# A minibinder against a fish C-type lectin domain

A leucine on one of the target's strands offers a nonpolar patch in a largely polar site. Around it lie glycine-containing loops and a helix bearing two glutamates. The target is a C-type lectin domain-containing protein from the fish group Percomorphaceae, and the binder is a helical protein of 73 residues. All structures and binding effects described here come from computational prediction, not from experiment.

Target sequence: MDTSEDHKSLKKKGSEHCLVGLDDPTPNVKVPRIEKTWEEALEHCRGNHGDLTSLLSETGNLLVQREIQDPTFTQQVWVGLRFLGDTWLWANGDPLEFQAWNQTGDPDQQCPVQKRCGALTKQGEWENRDCQEKLNFICNEIR

Starting binder sequence: QNPSEEQKKQMKEQKDYAKAALYAYEISKEKGRKELAEKLLTSLKKVYKIALEMGVFIFDPELKKKMLEVINQ

This is the structural model for those sequences.
């Protein structure tokens, strides 16, 4: 069934009145003030908030990057990136289309043997890291 | 005979991988991601054998049960 929408509306985005920036939504995420391994972080998020955060767009990546800048947080924070089944994936099942891997040239990043979990740096790039490392982490909020 | 710190780390890595792969497998099935689910099932069968040989399930029999339920369907 194909429904047609009314495309004759003259609605414009708020370009005539630039309200973006003043009312920019904060991301619906939380960075708990505790350090955990990737697996422990996943369990914490699922027990308290929702899931380890997926980063699905440049905008989403930047918003989350802003939330981890507190100097008391670790230099990298866990996100939902995990290498499983010979591929990187988001633990919550979100599609992995947007990517922000750092440009180290490390061939192990594409097919890692040991560093099979992904973290966001304060610079906004992704790194693969040892899943047993204890880092701060970021959860999606259910509420 | 006593496991080294490296052996303990590798056992934990296999345990954690298996738990993550089980969950990802179930999500892949729910979301209709058949190719990913097949890759995860293949990986679970390999990890099960490694984990059994390493003695991982001695300390986590529930993980063994969950993996067998998935692998044997």
């Amino acid at each position: 069934m194909d429904t047609s929408e009314d495309h004759k509306s003259l609605k414009k985005k708020g370009s005539e009145h630039c309200l973006v920036g003043l009312d920019d939504p904060t991301p619906n995420v939380k960075v708990p003030r505790i350090e955990k391994t990737w697996e422990e972080a996943l369990e914490h998020c699922r027990g308290n908030h929702g899931d380890l955060t997926s980063l699905l767009s440049e905008t989403g990546n930047l918003l989350v990057q802003r939330e981890i800048q507190d100097p008391t947080f670790t230099q990298q924070v866990w996100v939902g990136l995990r290498f499983l089944g010979d591929t990187w994936l988001w633990a919550n099942g979100d599609p992995l289309e947007f990517q922000a891997w750092n440009q180290t040239g490390d061939p192990d990043q594409q097919c890692p043997v040991q560093k099979r979990c992904g973290a966001l740096t304060k610079q906004g790039e992704w790194e693969n890291r040892d899943c047993q490392e204890k880092l701060n982490f970021i959860c999606n909020e259910i509420r | 005979q006593n496991p080294s710190e490296e052996q303990k780390k590798q056992m934990k890595e296999q345990k954690d991988y298996a738990k993550a792969a089980l969950y990802a497998y179930e999500i892949s099935k729910e979301k209709g991601r058949k190719e990913l689910a097949e890759k995860l099932l293949t990986s679970l069968k390999k990890v099960y054998k490694i984990a059994l040989e390493m003695g991982v399930f001695i300390f986590d029999p529930e993980l063994k049960k969950k993996m067998l339920e998935v692998i044997n369907q």

The binder's first helix runs along the site, from the target's Asp130 and Gln132 at one end to its Asn92 at the other. Midway, the target's Leu84 meets Tyr17 and Ala20 of that helix and Leu40 of the second. Each variant carries one binder edit and is compared with the parent, the best design up to that point.

## The first helix and the target's acidic residues

Should the binder carry Asp16Ser, its affinity for the target is predicted to fall. Asp16 rests against the target's Glu39, whereas the shorter serine only grazes Glu39 and Arg82. The binder's Lys19 gains a salt bridge to Glu39, but contacts with the target's Gln132, Gly85 and Gly93 disappear. Separating two acids might seem helpful, yet the surface that aspartate covers apparently matters more. Asp16 stays.

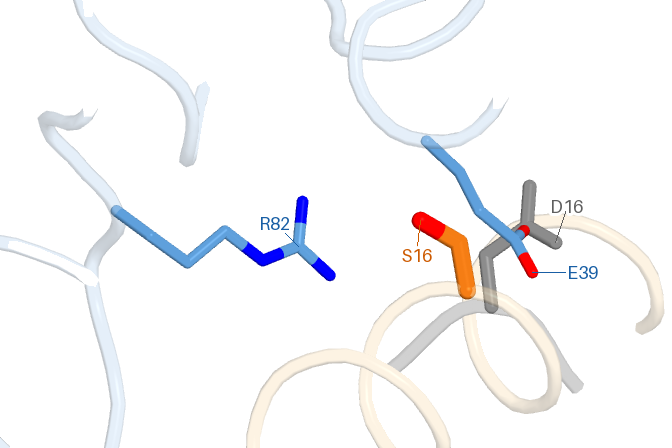
Asp16Ser near the target's Glu39 and Arg82, with the old side chain in gray, the new one in orange and target residues in blue. Throughout, dashed lines are the polar contacts of just the one model drawn; the discussion ignores those that don't recur across predictions.

Against the target, the Lys9Tyr variant is predicted to perform better than the parent. Lys9 forms a salt bridge with the target's Asp130 and a backbone hydrogen bond to its Gln132. Tyrosine keeps the backbone bond, replaces the salt bridge with a hydrogen bond and lies against both residues. A ring that adds surface while retaining a polar link probably suits this loop better than a flexible charge. This variant becomes the parent.

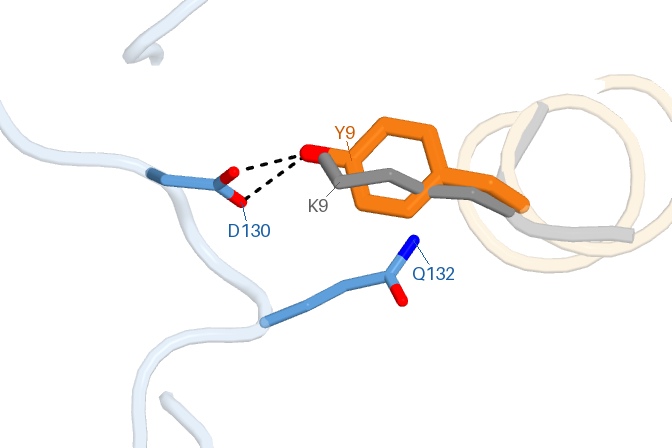
Lys9Tyr beside the target's Asp130 and Gln132.

Where Lys19Gln is made, the binder's computed affinity is essentially preserved. Lys19 touches the target's Glu39 and pairs with its Glu43, while glutamine keeps only a faint contact with Glu39. The salt bridge seems to contribute little, as is common for ion pairs exposed to water. With no gain from the edit, Lys19 remains.

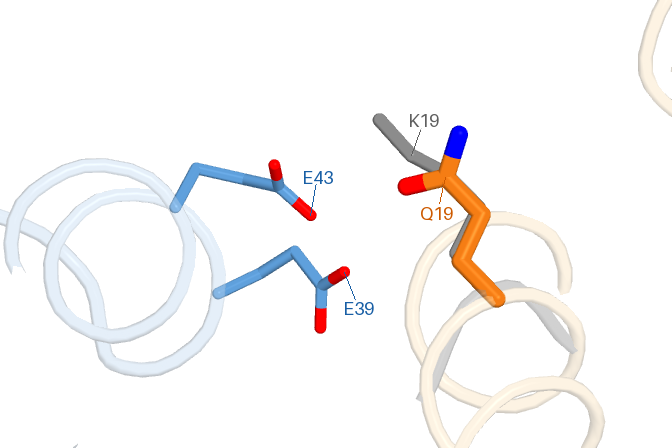
Lys19Gln with the target's Glu39 and Glu43.

The modelled grip of the Tyr9Glu variant on the target loosens sharply. The prediction gives no reliable placement for this binder, so its contacts cannot be compared with those of tyrosine. Plausibly, losing the ring and setting a negative charge beside the target's Asp130 both do harm. The edit is dropped.

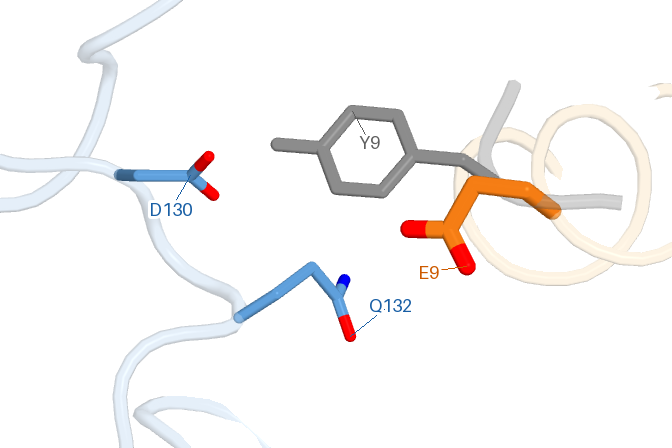
Tyr9Glu with the target's Asp130 and Gln132.

## Along the target's loops

Should the binder carry Ile27Val, its affinity is expected to rise. Both side chains sit against the target's Asn92, and the only other difference is a lost contact between the binder's Glu13 and the target's Gln132. These contacts do not explain the gain, although valine, one carbon smaller, may fit the loop more easily. Val27 is carried forward.

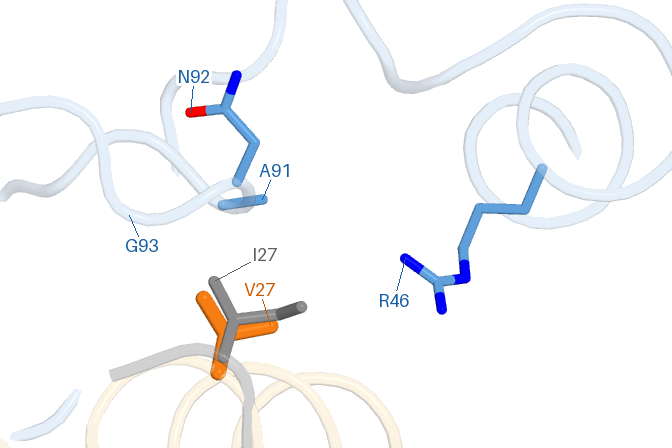
Ile27Val among the target's Arg46, Ala91, Asn92 and Gly93.

Against the target, the Tyr17Trp variant performs far worse than the parent in the prediction. Tyr17 both covers the target's Leu84 and hydrogen-bonds to the backbone of its Gly85. Tryptophan keeps the leucine contact but loses the bond. This suggests that an aromatic ring alone is insufficient and that the placement of the hydroxyl matters. Tyr17 is retained.

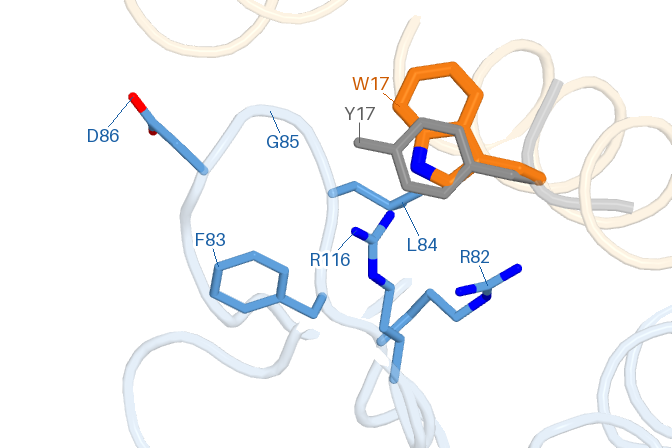
Tyr17Trp beside the target's Arg82, Leu84 and Gly85.

Where Arg33Tyr is made, predicted affinity drops steeply. Arg33, in the loop after the binder's first helix, hydrogen-bonds to the backbone of the target's Gly93. Tyrosine merely brushes Gly93 and Pro95. The binder's Tyr23 and Val27 also lose their respective contacts with the target's Leu42 and Asn92, so the rigid ring may disturb how this end of the helix sits. The parent is unchanged.

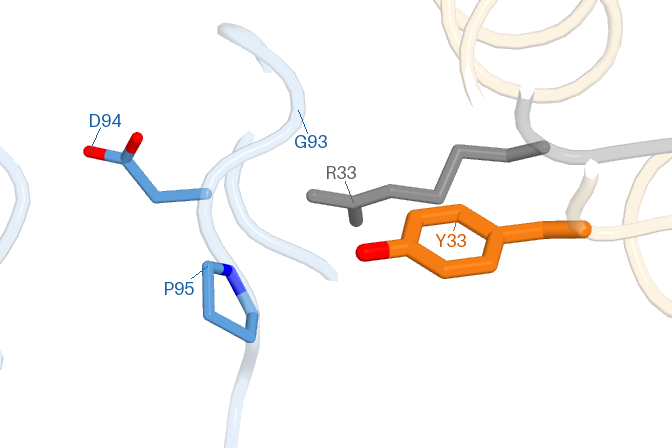
Arg33Tyr near the target's Gly93, Asp94 and Pro95.

The computed grip of the Tyr9Lys variant, which restores the starting residue, loosens greatly. Lysine regains the salt bridge to the target's Asp130 and still contacts Gln132, but it does not lie against Asp130 as the ring does. The binder also loses a hydrogen bond from Glu13 to Gln132 and a contact from Tyr23 to the target's Ala91. Charge pairing again appears a poor substitute for the ring, and Tyr9 stays.

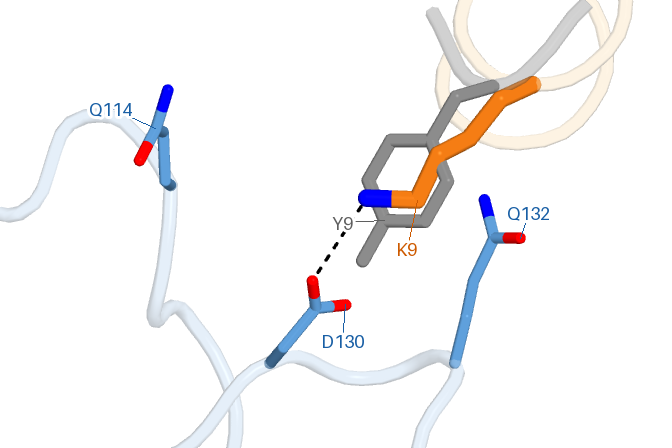
Tyr9Lys with the target's Gln114, Asp130 and Gln132.

## Around the target's Leu84 and Ala91

Should the binder carry Ala24Thr, its modelled affinity rises. Ala24 only just reaches the target's Leu84. Threonine settles against the target's Ala91 and hydrogen-bonds to its backbone, while the binder's Glu13 and Lys39 regain contact with Gln132 and Gly85 on the target. A compact hydroxyl-bearing side chain seems to satisfy the backbone without crowding its neighbors. This variant is the new parent.

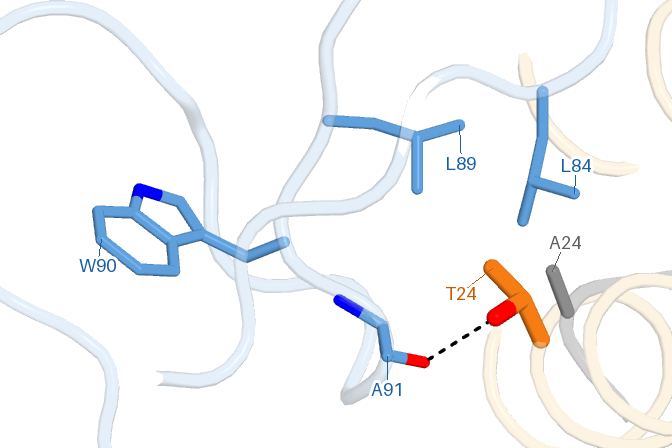
Ala24Thr among the target's Leu84, Leu89, Trp90 and Ala91.

Against the target, the Ala21Ile variant is expected to perform worse than the parent. Isoleucine turns a marginal contact with the target's Leu84 into a full one, but the surroundings rearrange. The binder's Ala20 trades the target's Trp38 for Arg82, and its Lys39 trades Gly85 for a salt bridge with Asp86. Its Thr24 now touches Leu84, and its Tyr23 leaves the target's Asp51. The extra bulk probably shifts a helix that was already well seated, and Ala21 is kept.

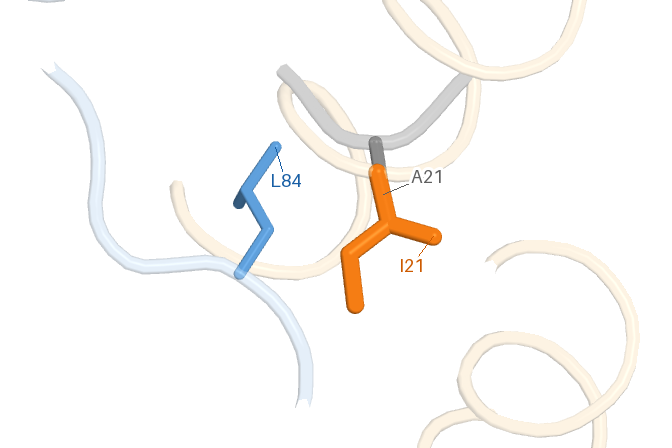
Ala21Ile next to the target's Leu84.

Where Thr24Tyr is made, computed affinity falls a long way. Tyrosine keeps the hydrogen bond to the target's Ala91 backbone and extends its contacts to Leu84 and Gly93. However, the binder's Lys19 loses both Glu39 and Glu43 on the target, and its Ala20 loses Trp38. The large ring may wedge the binder away from the target's helix, at a cost exceeding the local gain. Thr24 stays.

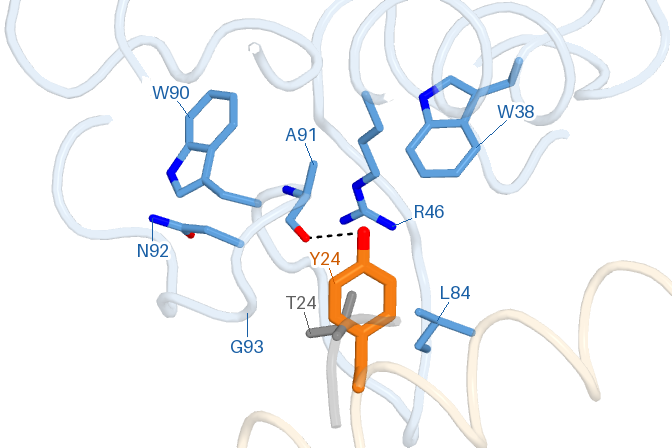
Thr24Tyr surrounded by the target's Trp38, Leu84, Ala91 and Gly93.

## The margins and ends of the interface

The predicted grip of the Ile58Asp variant neither tightens nor loosens. Position 58 lies in a binder loop, and neither residue makes lasting contact with the target. That likely explains why even a change from nonpolar to charged has little effect. The edit is not adopted.

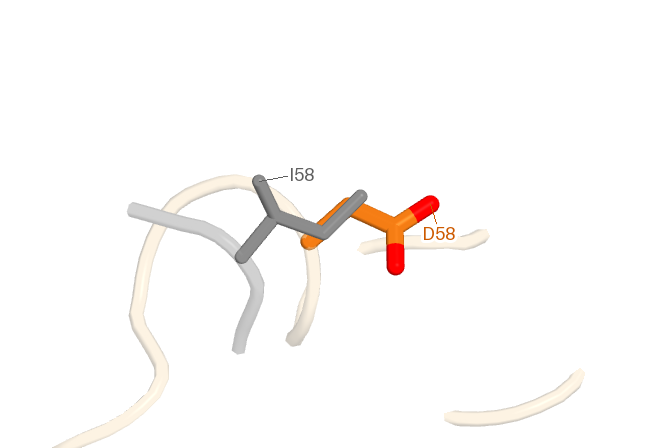
Ile58Asp, with no target residue near enough to show.

Should the binder carry Gln10Glu, its affinity is expected to hold steady. Although it follows Tyr9 in the first helix, position 10 has no persistent target contact as glutamine or glutamate. An added negative charge seems tolerable when it stays off the interface. The parent keeps Gln10.

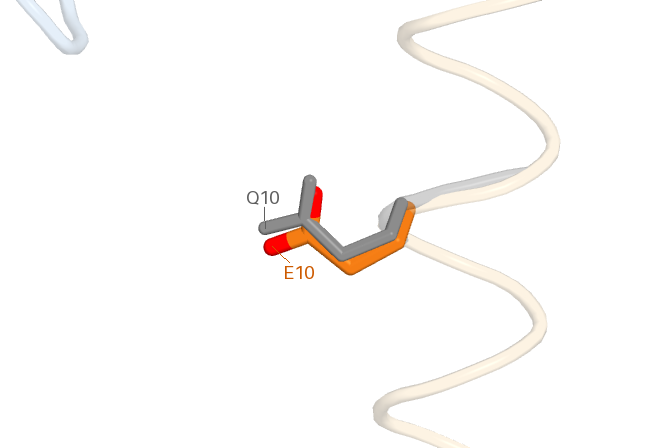
Gln10Glu, with no target residue within drawing range.

Against the target, the Arg33Val variant is modelled to perform on par with the parent. Valine gives up arginine's hydrogen bond to the target's Gly93 and its contact with Pro95, and makes no stable replacement. Those contacts thus appear dispensable, which suggests that the earlier penalty came from accommodating tyrosine more than from losing arginine. Arg33 remains.

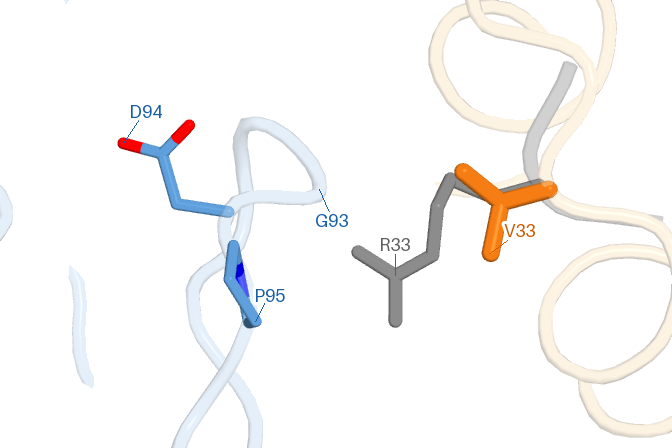
Arg33Val near the target's Gly93, Asp94 and Pro95.

Where Val27Ile is made, restoring the starting residue, predicted affinity slips. Both residues again touch the target's Asn92, though the binder's Lys39 loses contact with the target's Gly85. The contacts offer no clear cause, but the preference for valine holds in both directions, and Val27 is kept.

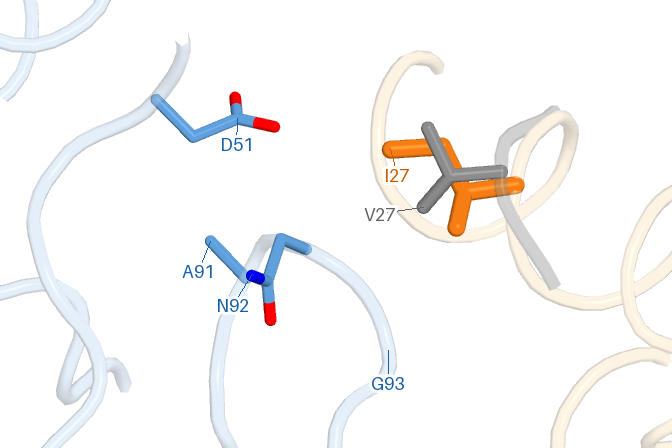
Val27Ile among the target's Asp51, Ala91, Asn92 and Gly93.

The computed grip of the Ser43Asp variant is about the same as the parent's. Ser43, in the binder's second helix, skims the target's Gly85, whereas aspartate rests against it and hydrogen-bonds to its backbone. The cost of stripping water from a carboxylate may offset the new bond. The edit is not carried forward.

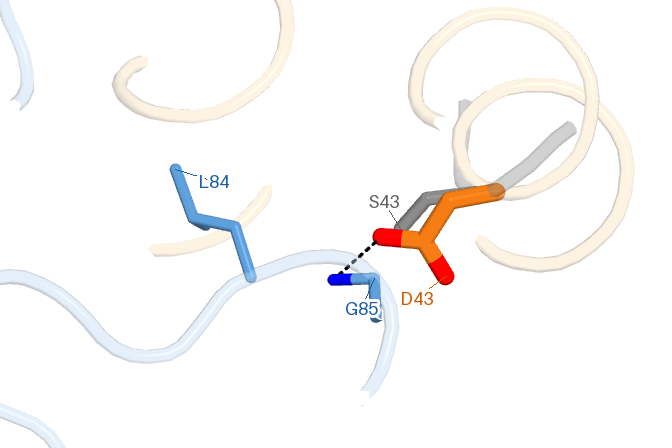
Ser43Asp beside the target's Leu84 and Gly85.

Should the binder carry Tyr9Lys, now alongside Thr24, its affinity is predicted to fall. Lysine pairs with the target's Asp130 and keeps the backbone bond to Gln132, but the ring's close contact with both is lost, as is the hydrogen bond from the binder's Glu13 to Gln132. The penalty is smaller than before, yet it again points to the value of the ring. Tyr9 is retained.

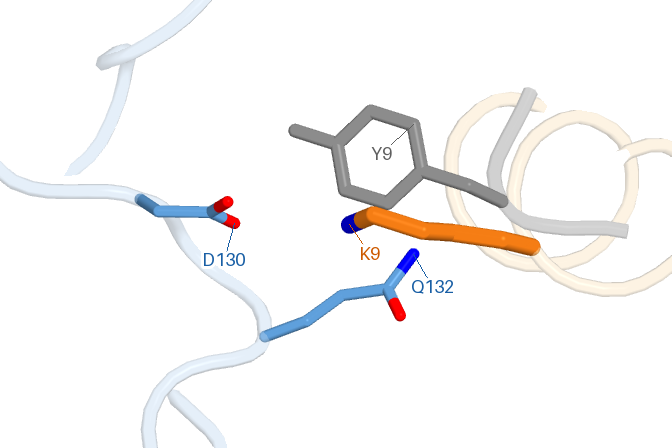
Tyr9Lys beside the target's Asp130 and Gln132.

## The complex

The best design overall is Lys9Tyr/Ala24Thr/Ile27Val. It is predicted to bind far better than the starting binder, and its interface is modelled with confidence.

Final binder sequence: QNPSEEQKYQMKEQKDYAKAALYTYEVSKEKGRKELAEKLLTSLKKVYKIALEMGVFIFDPELKKKMLEVINQ

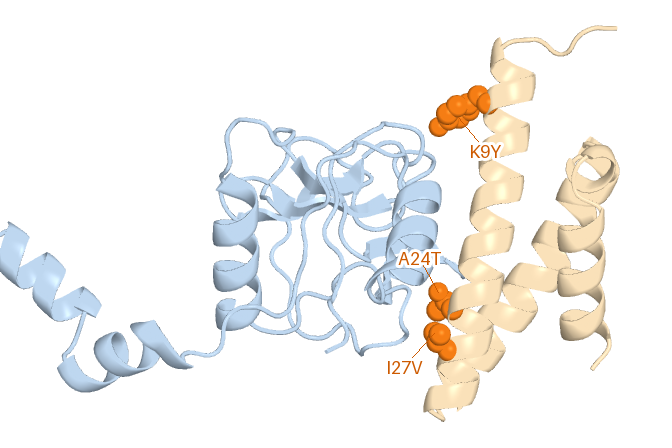
The whole final complex, with the target in pale blue, the binder in pale orange and the side chains that differ from the start as orange spheres.

## What the target wants from a binder

The predictions favor a first helix held by tyrosines that combine surface contact with hydrogen bonding: Tyr9 at the target's Asp130 and Gln132, and Tyr17 at its Leu84 and Gly85. The binder's Tyr23 plays a similar role at the target's Leu42, Arg46, Asp51 and Ala91, while its Ala20 and Leu40 also cover Leu84, although these three positions are untested.

Elsewhere the predictions favor compact side chains on the binder: alanine at 21, threonine at 24 to reach the target's Ala91 backbone, and valine at 27 against its Asn92. Aspartate is preferred to serine at 16. Binder positions 10, 19, 33, 43 and 58 each tolerate a substitution without benefit.

The changes to avoid, by these predictions, are lysine or glutamate at 9, tryptophan at 17, isoleucine at 21 or 27, and tyrosine at 24 or 33. An added contact seems worthwhile only when it leaves the rest of the helix seated against the target.